# Mutations in an antibody Fv modelled against a WGR domain-containing protein

The target was a WGR domain-containing protein (residues unprefixed): MRIISQDGMIDVPYEMIALHECDGKIRMNMAGDTGKGTVLAEYSTEAKARKAMEMLHEAYICFSAYKQMSKEQKKILVEVALENERKAIFGLFQFPADDEVEV

Starting Fv (heavy chain H: and light chain L:, each numbered sequentially): VH: DVQLVESGGGLVQPGGSLRLSCTVSGISVSSIVITWVRQAPGKGLEYIGYIYRSGSTLYADSVKGRFTISKDTSKNTVYLQMNSLRAEDTAVYYCARYFIKQQAVDLWGQGTLVTVSS VL: DIQMTQSPSTLSASVGDRVTITCQSSQNIGMLFYLSWYQQKPGKAPKLLIYWADKLQSGVPSRFSGSGSGTEFTLTISSLQPDDFATYYCAGIILLEAGTFGQGTKLEIK

Computed backbone of the complex, before any changes:
């Protein structure tokens, strides 16, 4: 699954990074990285940052479940899924803007 | 406005078959998702199944293999074919619209009674 | 499968009371799960009140509200009116499953 940074400028494979939240910032490290990590998203509160991490987890569960579905199940899901769910089943998650996160 | 009207309910013996109709007006049946929901006398609501805009169907385990949902776009009608009926299938059967934007059932027919009894 | 456990089964209240009905899911609720609330009067079809757990359906009085997330959801009537005596159902749907109603709550005049 591809993770897109909040500003759209960074695109990374979720399966190859470590994510961590501190002080409302979501950072990633790759294997061999030293330091604080690259900022993928920043939120006005820690509660919003944790919610954004939950949204990522839910998107990954949706993506993983979709891969295991029959052709008929995939057809139904694409018909009834909402926009963010459709992006997730196609393997794309972008961190939402601060004002798009509700806690 | 959009309306759903069920018909075809009645008395049937165990092991029998019955076909219910849901006539849709005010919109094409091809553009909506229809669900069937039943309610046994004095009991709660139970989802039966769905027919999606594509014509794909999904069924509850309690009726899978016995019930079939289909539609005829030329008659703007959805059907529920019920086979191998049992006493526990006695219920009021509702035809309803599953509204995708709300992910909820926003429009209901008046229901038709099916009684399965010797 | 998701199971929806609704409580109480029967609730007696007076006009003007604030009432709360709860609905619990057997699984933690994520993306693809949707919760709605319905009102049903004797001999009539159900009527949608709340969708997406907390969104009021058009034409439903503002005294109705929904809340909750995860495994616990509530329907609240802020000031009970005579027209509100009915049976209430929650419904949970995970996409690609048939969906499940709670057992219902009958709201009666005290």
């Amino acid at each position: 699954m591809r993770i897109i940074s909040q500003d759209g400028m960074i695109d990374v494979p979720y399966e190859m990074i470590a994510l961590h939240e501190c002080d409302g910032k979501i950072r990633m490290n790759m294997a061999g990285d030293t330091g604080k990590g690259t900022v993928l998203a920043e939120y006005s509160t820690e509660a919003k940052a944790r919610k954004a991490m939950e949204m990522l987890h839910e998107a990954y569960i949706c993506f993983s479940a979709y891969k295991q579905m029959s052709k008929e199940q995939k057809k139904i899901l694409v018909e009834v899924a909402l926009e963010n769910e459709r992006k997730a089943i196609f393997g794309l998650f972008q961190f939402p803007a601060d004002d798009e996160v509700e806690v | 406005d959009v309306q759903l009207v069920e018909s075809g309910g009645g008395l049937v013996q165990p092991g029998g078959s019955l076909r219910l109709s849901c006539t849709v007006s005010g919109i094409s049946v091809s553009s909506i998702v229809i669900t069937w929901v039943r309610q046994a006398p004095g009991k709660g609501l139970e989802y039966i199944g769905y027919i999606y805009r594509s014509g794909s169907t999904l069924y509850a385990d309690s009726v899978k293999g016995r019930f079939t949902i289909s539609k005829d776009t030329s008659k703007n009608t959805v059907y529920l074919q019920m086979n191998s009926l049992r006493a526990e299938d006695t219920a009021v059967y509702y035809c309803a619209r599953y509204f995708i934007k709300q992910q909820a059932v926003d429009l209901w027919g008046q229901g038709t009674l099916v009684t399965v009894s010797s | 499968d998701i199971q929806m456990t609704q409580s109480p089964s029967t609730l007696s209240a007076s006009v003007g009371d604030r009432v709360t009905i709860t609905c619990q899911s057997s699984q933690n609720i994520g993306m693809l799960f949707y919760l709605s609330w319905y009102q049903q009067k004797p001999g009539k079809a159900p009527k949608l009140l709340i969708y997406w757990a907390d969104k009021l359906q058009s034409g439903v009085p503002s005294r109705f509200s929904g809340s909750g997330s995860g495994t616990e959801f509530t329907l609240t009537i802020s000031s009970l009116q005579p027209d509100d005596f009915a049976t209430y159902y929650c419904a949970g749907i995970i996409l690609l499953e048939a969906g499940t109603f709670g057992q219902g709550t009958k709201l009666e005049i005290k």

All structures and outcomes were predicted rather than measured, and may not reflect real binding.

Design 1. L:L32Q and L:L96F were introduced into the starting Fv, the initial reference. L:L32 had packed against C62, L77 and E85, with a backbone hydrogen bond to E85, while L:L96 had touched M69, Q73, I76 and L77. In silico, the pair lowered affinity, and it was discarded. No reliable binding pose emerged, so the effects of added polarity and added bulk could not be traced.

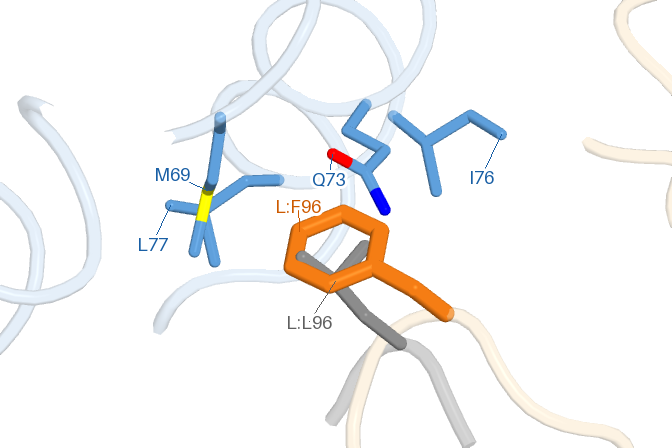
L:L96F beside target M69, Q73, I76 and L77, with the old side chain gray, the new one orange and the target residues blue. Only one of the repeated predictions is pictured each time, with dashes for its possible hydrogen bonds; the description keeps to bonds found in a majority of the models.

Design 2. H:Y52I, L:Y34K and L:L96W were combined. H:Y52 had rested on I76 and V80, L:Y34 had touched L82 and hydrogen-bonded to E85, and L:L96 had occupied the patch around Q73. The predicted verdict for binding was impairment, and the reference stood. The Fv could not be placed with confidence. Like phenylalanine, tryptophan may have been too large to replace L:L96, although losing either tyrosine could also have been responsible.

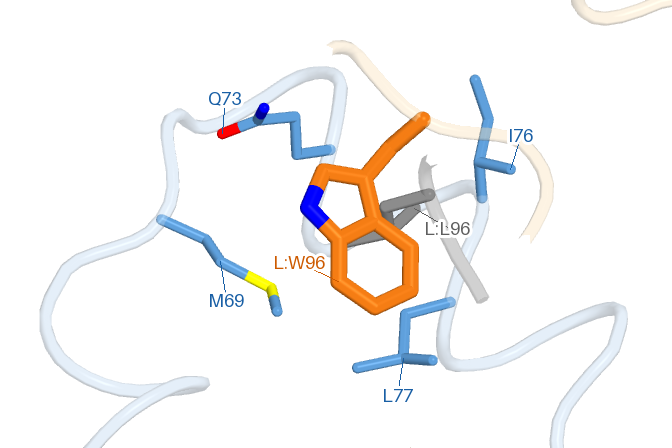
L:L96W with target M69, Q73, I76 and L77.

Design 3. H:R53K changed a CDR-H2 arginine that had held E79 through packing, hydrogen bonds and a salt bridge. In the model, the mutant looked like a wash and was not retained. Lysine lost the salt bridge and the bond to the E79 backbone, but still packed against E79 and bonded to it through its own backbone. The salt bridge therefore seemed dispensable.

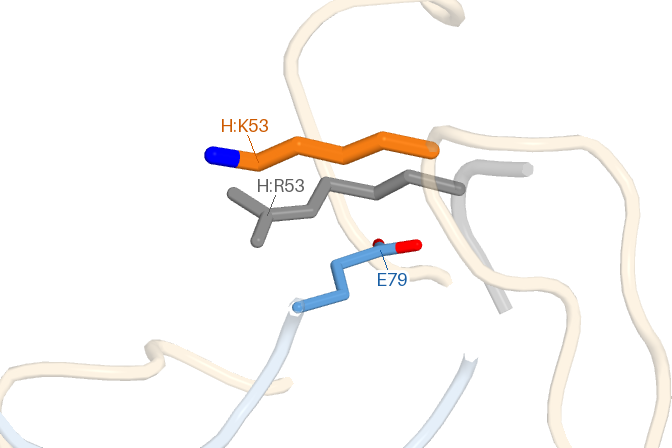
H:R53K with target E79.

Design 4. H:S56I was paired with L:L95E. H:S56 had touched I76 and hydrogen-bonded to E72, and L:L95, in CDR-L3, had lain against L77 and V80. In a word, predicted binding was worse, and both mutations were dropped. H:I56 contacted K75 and I76 without the hydrogen bond, and L:L96 lost contact with I76. L:E95 remained against L77 and V80, close to E85. A carboxylate between hydrophobic residues and a like charge was a plausible cause.

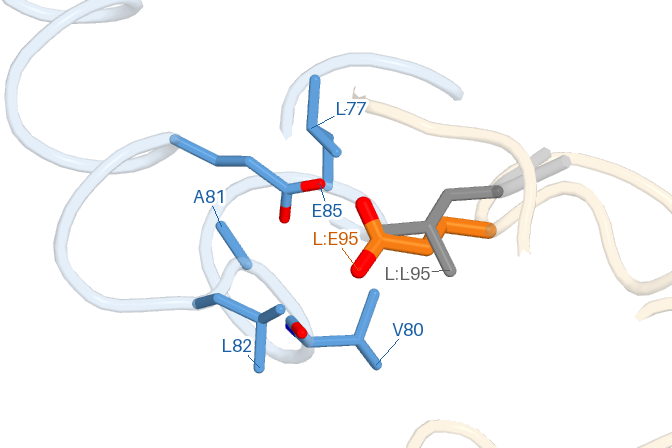
L:L95E with target L77, V80, A81, L82 and E85.

Design 5. L:I29R altered a CDR-L1 residue with no persistent target contact. It left the modelled hold on the target as it was, and the reference was unchanged. Arginine did not engage the target either, which probably explained the tolerance.

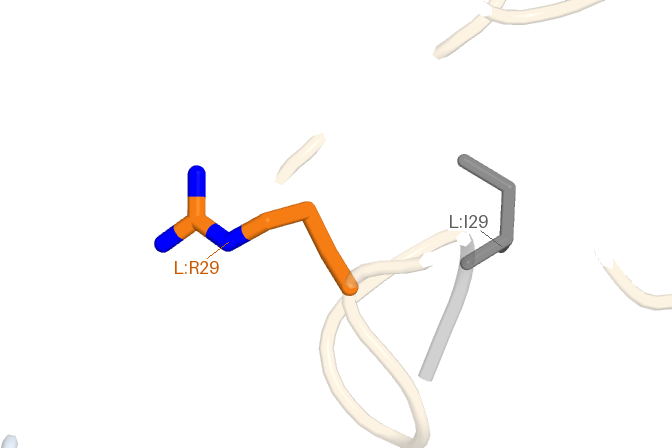
L:I29R, with no target residue near enough to be drawn.

Design 6. H:R53K returned alongside L:W52A and L:I94K. H:R53 had engaged E79, L:W52 in CDR-L2 had leaned on L82, and L:I94 had made no lasting contact. Computed affinity rose, and this design became the reference. H:K53 behaved as before, neither L:A52 nor L:K94 steadily touched the target, and L:D54 now lay near the like charge of E102. The contacts did not explain the gain, although the neutrality of H:R53K alone pointed toward the light-chain mutations or a joint effect.

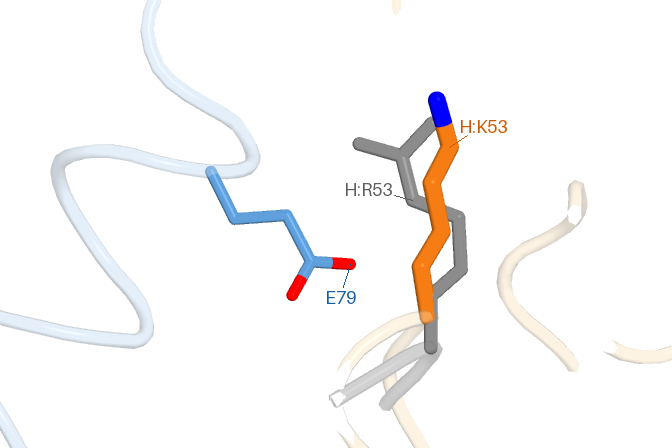
H:R53K beside target E79.

Design 7. L:L32S and L:D54E changed the leucine lying against C62, L77 and E85 and the aspartate near E102. With these mutations, the model's verdict was impaired binding, and neither was kept. L:S32 only grazed C62 and E85, L:E54 had no steady partner, and L:M31 lost its backbone hydrogen bond to E58. Serine was probably too small to fill the space left by leucine, though its effect was not isolated.

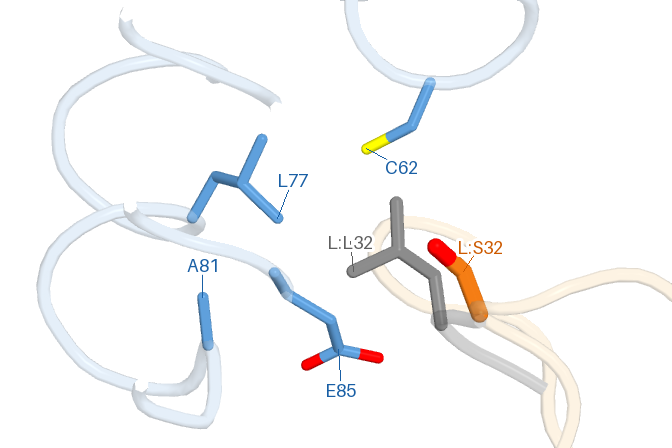
L:L32S with target C62, L77, A81 and E85.

Design 8. L:D54K reversed the charge near E102, while L:L96S shortened the leucine contacting M69, Q73, I76 and L77. The mutant looked like an improvement in the prediction and became the reference. L:S96 retained Q73 and I76, and L:K54 formed no stable contact in this model. Relief of repulsion from E102 may have helped, as may a smaller side chain against the target helix.

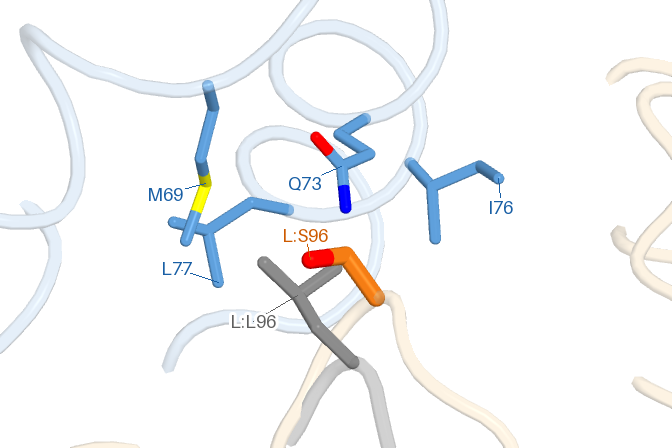
L:L96S with target M69, Q73, I76 and L77.

Design 9. L:K54N replaced the new lysine, which had lacked a steady partner. The computed effect was, in a word, neutral, and lysine stayed. Asparagine also made no lasting contact, suggesting that a positive charge was not required here.

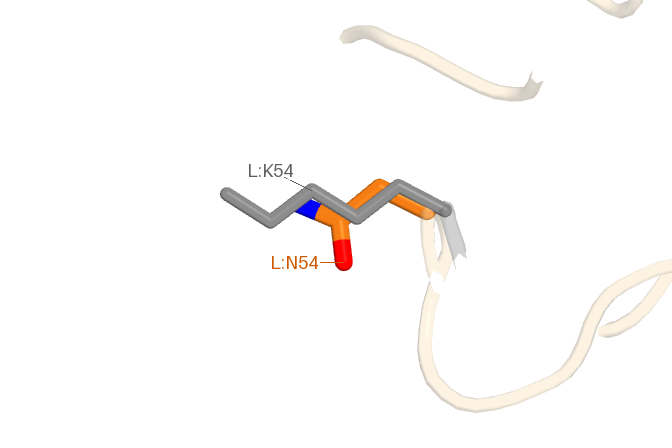
L:K54N, with no target residue within drawing range.

Design 10. L:Y34R was combined with the reversion L:S96L. L:Y34 had contacted L82 and E85, and L:S96 had touched Q73 and I76. The predicted hold matched that of the reference, which was retained. L:R34 packed against L82, formed a salt bridge with E85 and bonded to the V80 backbone, while H:Q103 lost its own bond to that backbone. L:L96 regained M69, H:S56 bonded to E72, and L:M31 reached A88. Gains and losses may have cancelled.

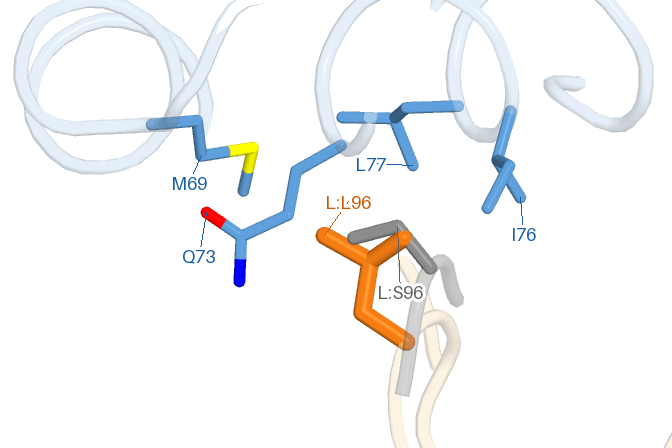
L:S96L with target M69, Q73, I76 and L77.

Design 11. H:S54L was tested with L:L32Q. H:S54 had hydrogen-bonded to E79 through both side chain and backbone, and L:L32 had contacted C62, L77 and E85. In silico, affinity was essentially unaltered, and the pair was not adopted. H:L54 kept only the backbone bond. L:Q32 preserved the packing against C62 and the backbone bond to E85, and L:L95 gained contact with E85. This apparent tolerance of glutamine made L:L96F the likelier liability in design 1, although the backgrounds differed.

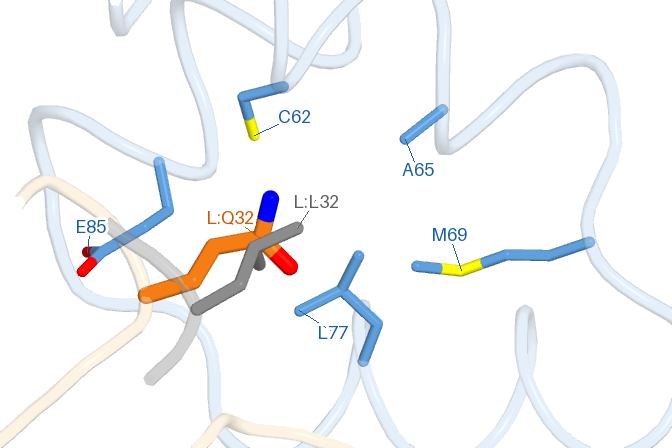
L:L32Q with target C62, A65, M69, L77 and E85.

Design 12. L:G30S, L:M31P and L:L35P were introduced into CDR-L1. L:G30 had brushed E58, L:M31 had spanned E58, A59, C62, N84 and E85, and L:L35 had made no steady contact. The predicted verdict was severe impairment, and the design was discarded. No dependable pose was obtained. Proline restricts the backbone and lacks an amide hydrogen, so the mutations may have distorted the loop as well as removing the methionine's broad packing.

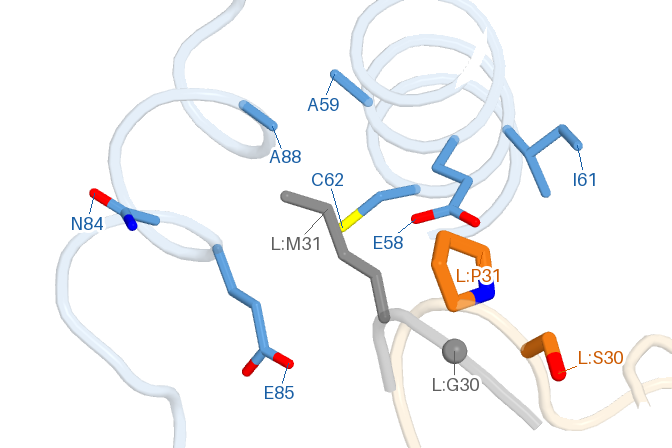
L:M31P and L:G30S with target E58, A59, I61, C62, N84, E85 and A88.

Design 13. H:V105I enlarged a CDR-H3 residue that had no consistent contact with the target. The modelled mutant looked about the same as the reference and was set aside. Isoleucine likewise found no partner, so this conservative change probably left the interface undisturbed.

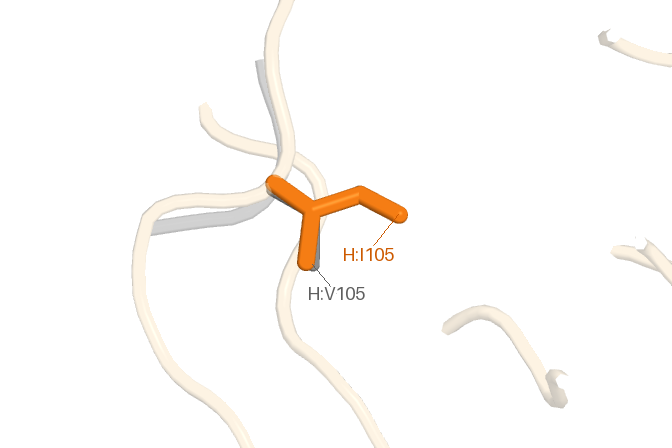
H:V105I, with no target residue close enough to show.

Design 14. H:S54H replaced the serine hydrogen-bonded to E79. In a word, the prediction was neutral, and serine was kept. Histidine preserved the bonds to E79 and added packing against K75, I76 and E79, while H:S56 bonded to E72. Since leucine had also been tolerated, the backbone bond shared by these variants may have mattered more than the side chain.

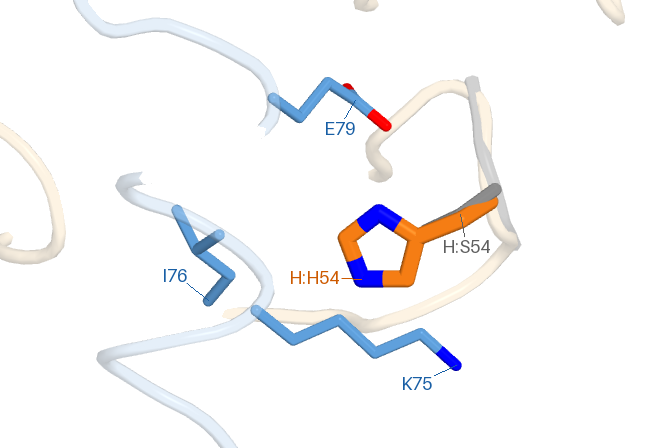
H:S54H with target K75, I76 and E79.

Design 15. L:I29R was tried again in the current reference, where L:I29 still lacked a steady contact. It left the predicted hold on the target tighter and was carried forward. Arginine itself made no lasting contact, but L:M31 gained A88, L:L95 gained E85 and L:S96 gained L77, while L:L32 lost its backbone bond to E85. The benefit was probably indirect, through a shift of the light-chain loops that depended on mutations adopted since design 5.

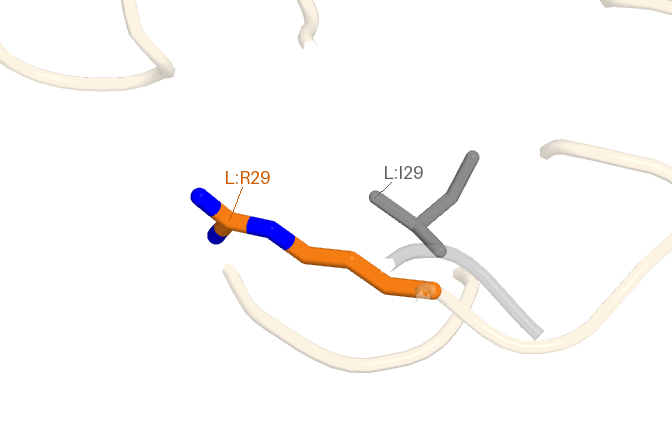
L:I29R, without any target residue close enough to appear.

Design 16. H:Y52V, H:S54Y and H:Q103Y were combined. H:Y52 had covered I76, E79 and V80, H:S54 had bonded to E79, and H:Q103 had bonded to the V80 backbone. In the model, the mutant looked like a large step backward, and it was rejected. Its position on the target was uncertain. As in design 2, losing the H:Y52 ring may have removed useful packing, but either new tyrosine could also have crowded the interface.

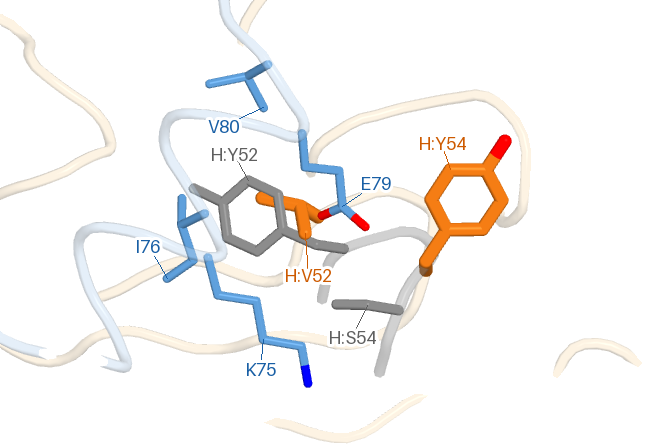
H:Y52V and H:S54Y with target K75, I76, E79 and V80.

Design 17. L:L32Y and L:Y34L exchanged the leucine packed against C62, L77 and E85 and the tyrosine hydrogen-bonded to E85. In short, predicted binding was far worse, and the reference stood. L:Y32 merely skimmed A65 and E85, and L:L34 had no stable contact. L:M31 lost A88, L:L95 lost E85 and L:S96 lost I76, although H:S56 bonded to E72. The bulky ring may have displaced the light chain, while leucine could not replace the hydrogen bond to E85.

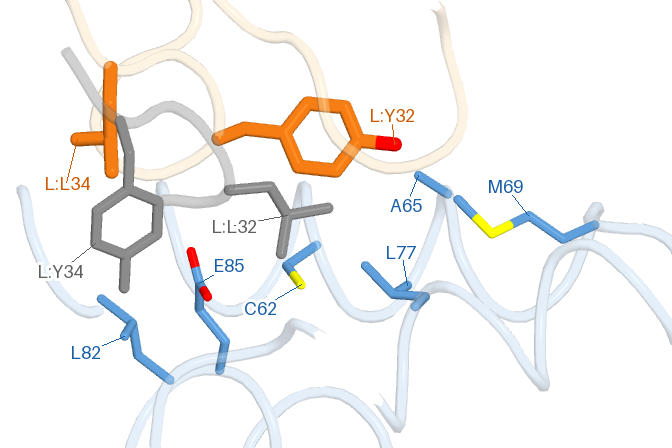
L:L32Y and L:Y34L with target C62, A65, M69, L77, L82 and E85.

Design 18. H:Q103E and L:L95N changed the glutamine bonded to the V80 backbone and the leucine touching L77, V80 and E85. The pair left the computed hold much looser and was not kept. H:E103 lost that bond and lay against L82, near the like charge of E85. L:N95 kept L77 and V80 and hydrogen-bonded to E85, while L:Y34 gained L82 and L:S96 lost L77. Charge repulsion and a polar amide on a hydrophobic patch could both have contributed.

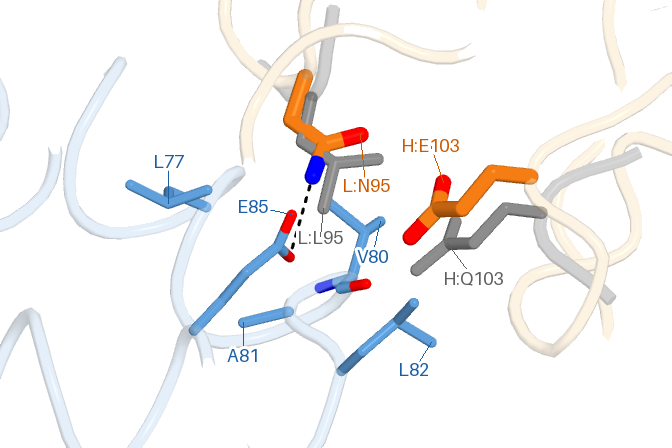
L:L95N and H:Q103E with target L77, V80, A81, L82 and E85.

The best design overall was design 15: VH: DVQLVESGGGLVQPGGSLRLSCTVSGISVSSIVITWVRQAPGKGLEYIGYIYKSGSTLYADSVKGRFTISKDTSKNTVYLQMNSLRAEDTAVYYCARYFIKQQAVDLWGQGTLVTVSS VL: DIQMTQSPSTLSASVGDRVTITCQSSQNRGMLFYLSWYQQKPGKAPKLLIYAAKKLQSGVPSRFSGSGSGTEFTLTISSLQPDDFATYYCAGIKLSEAGTFGQGTKLEIK

It carried H:R53K, L:I29R, L:W52A, L:D54K, L:I94K and L:L96S, and was predicted to bind far better than the starting Fv. Its interface, modelled with moderate confidence, included a salt bridge between L:K54 and E102 that had not been steady when the lysine was introduced.

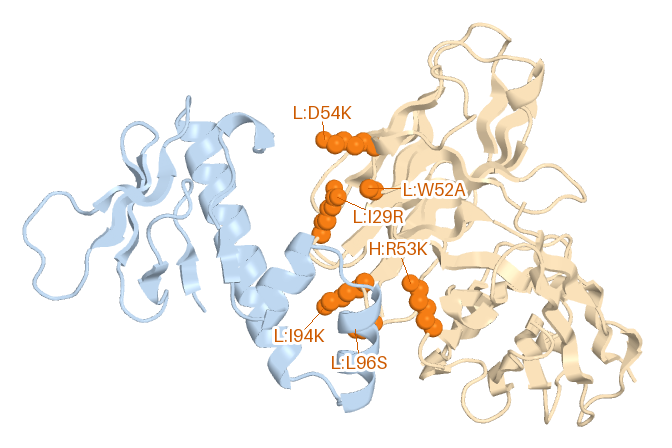
The whole final complex, with the target pale blue, the Fv pale orange and the side chains that differ from the start as orange spheres.

Overall, the predictions favored hydrophobic cover of target I76, L77 and V80 by H:Y52, H:I100 and L:L95, with L:M31 and L:L32 packed around C62 and E85. Hydrogen-bond donors bordered this core: the backbones of H:K53 and H:S54 at E79, where side chains could vary, H:Q103 at V80, and tyrosine or possibly arginine at L:34 facing E85. A medium-sized side chain appeared to suit L:32, serine or leucine L:96, and a non-acidic residue L:54.

The predictions disfavored designs with acidic residues near E85, prolines in CDR-L1, serine or tyrosine at L:32, aromatics at L:96, polar residues at L:95 or smaller aliphatic residues at H:52. Each was tested only alongside other mutations, so these cautions remained inferences.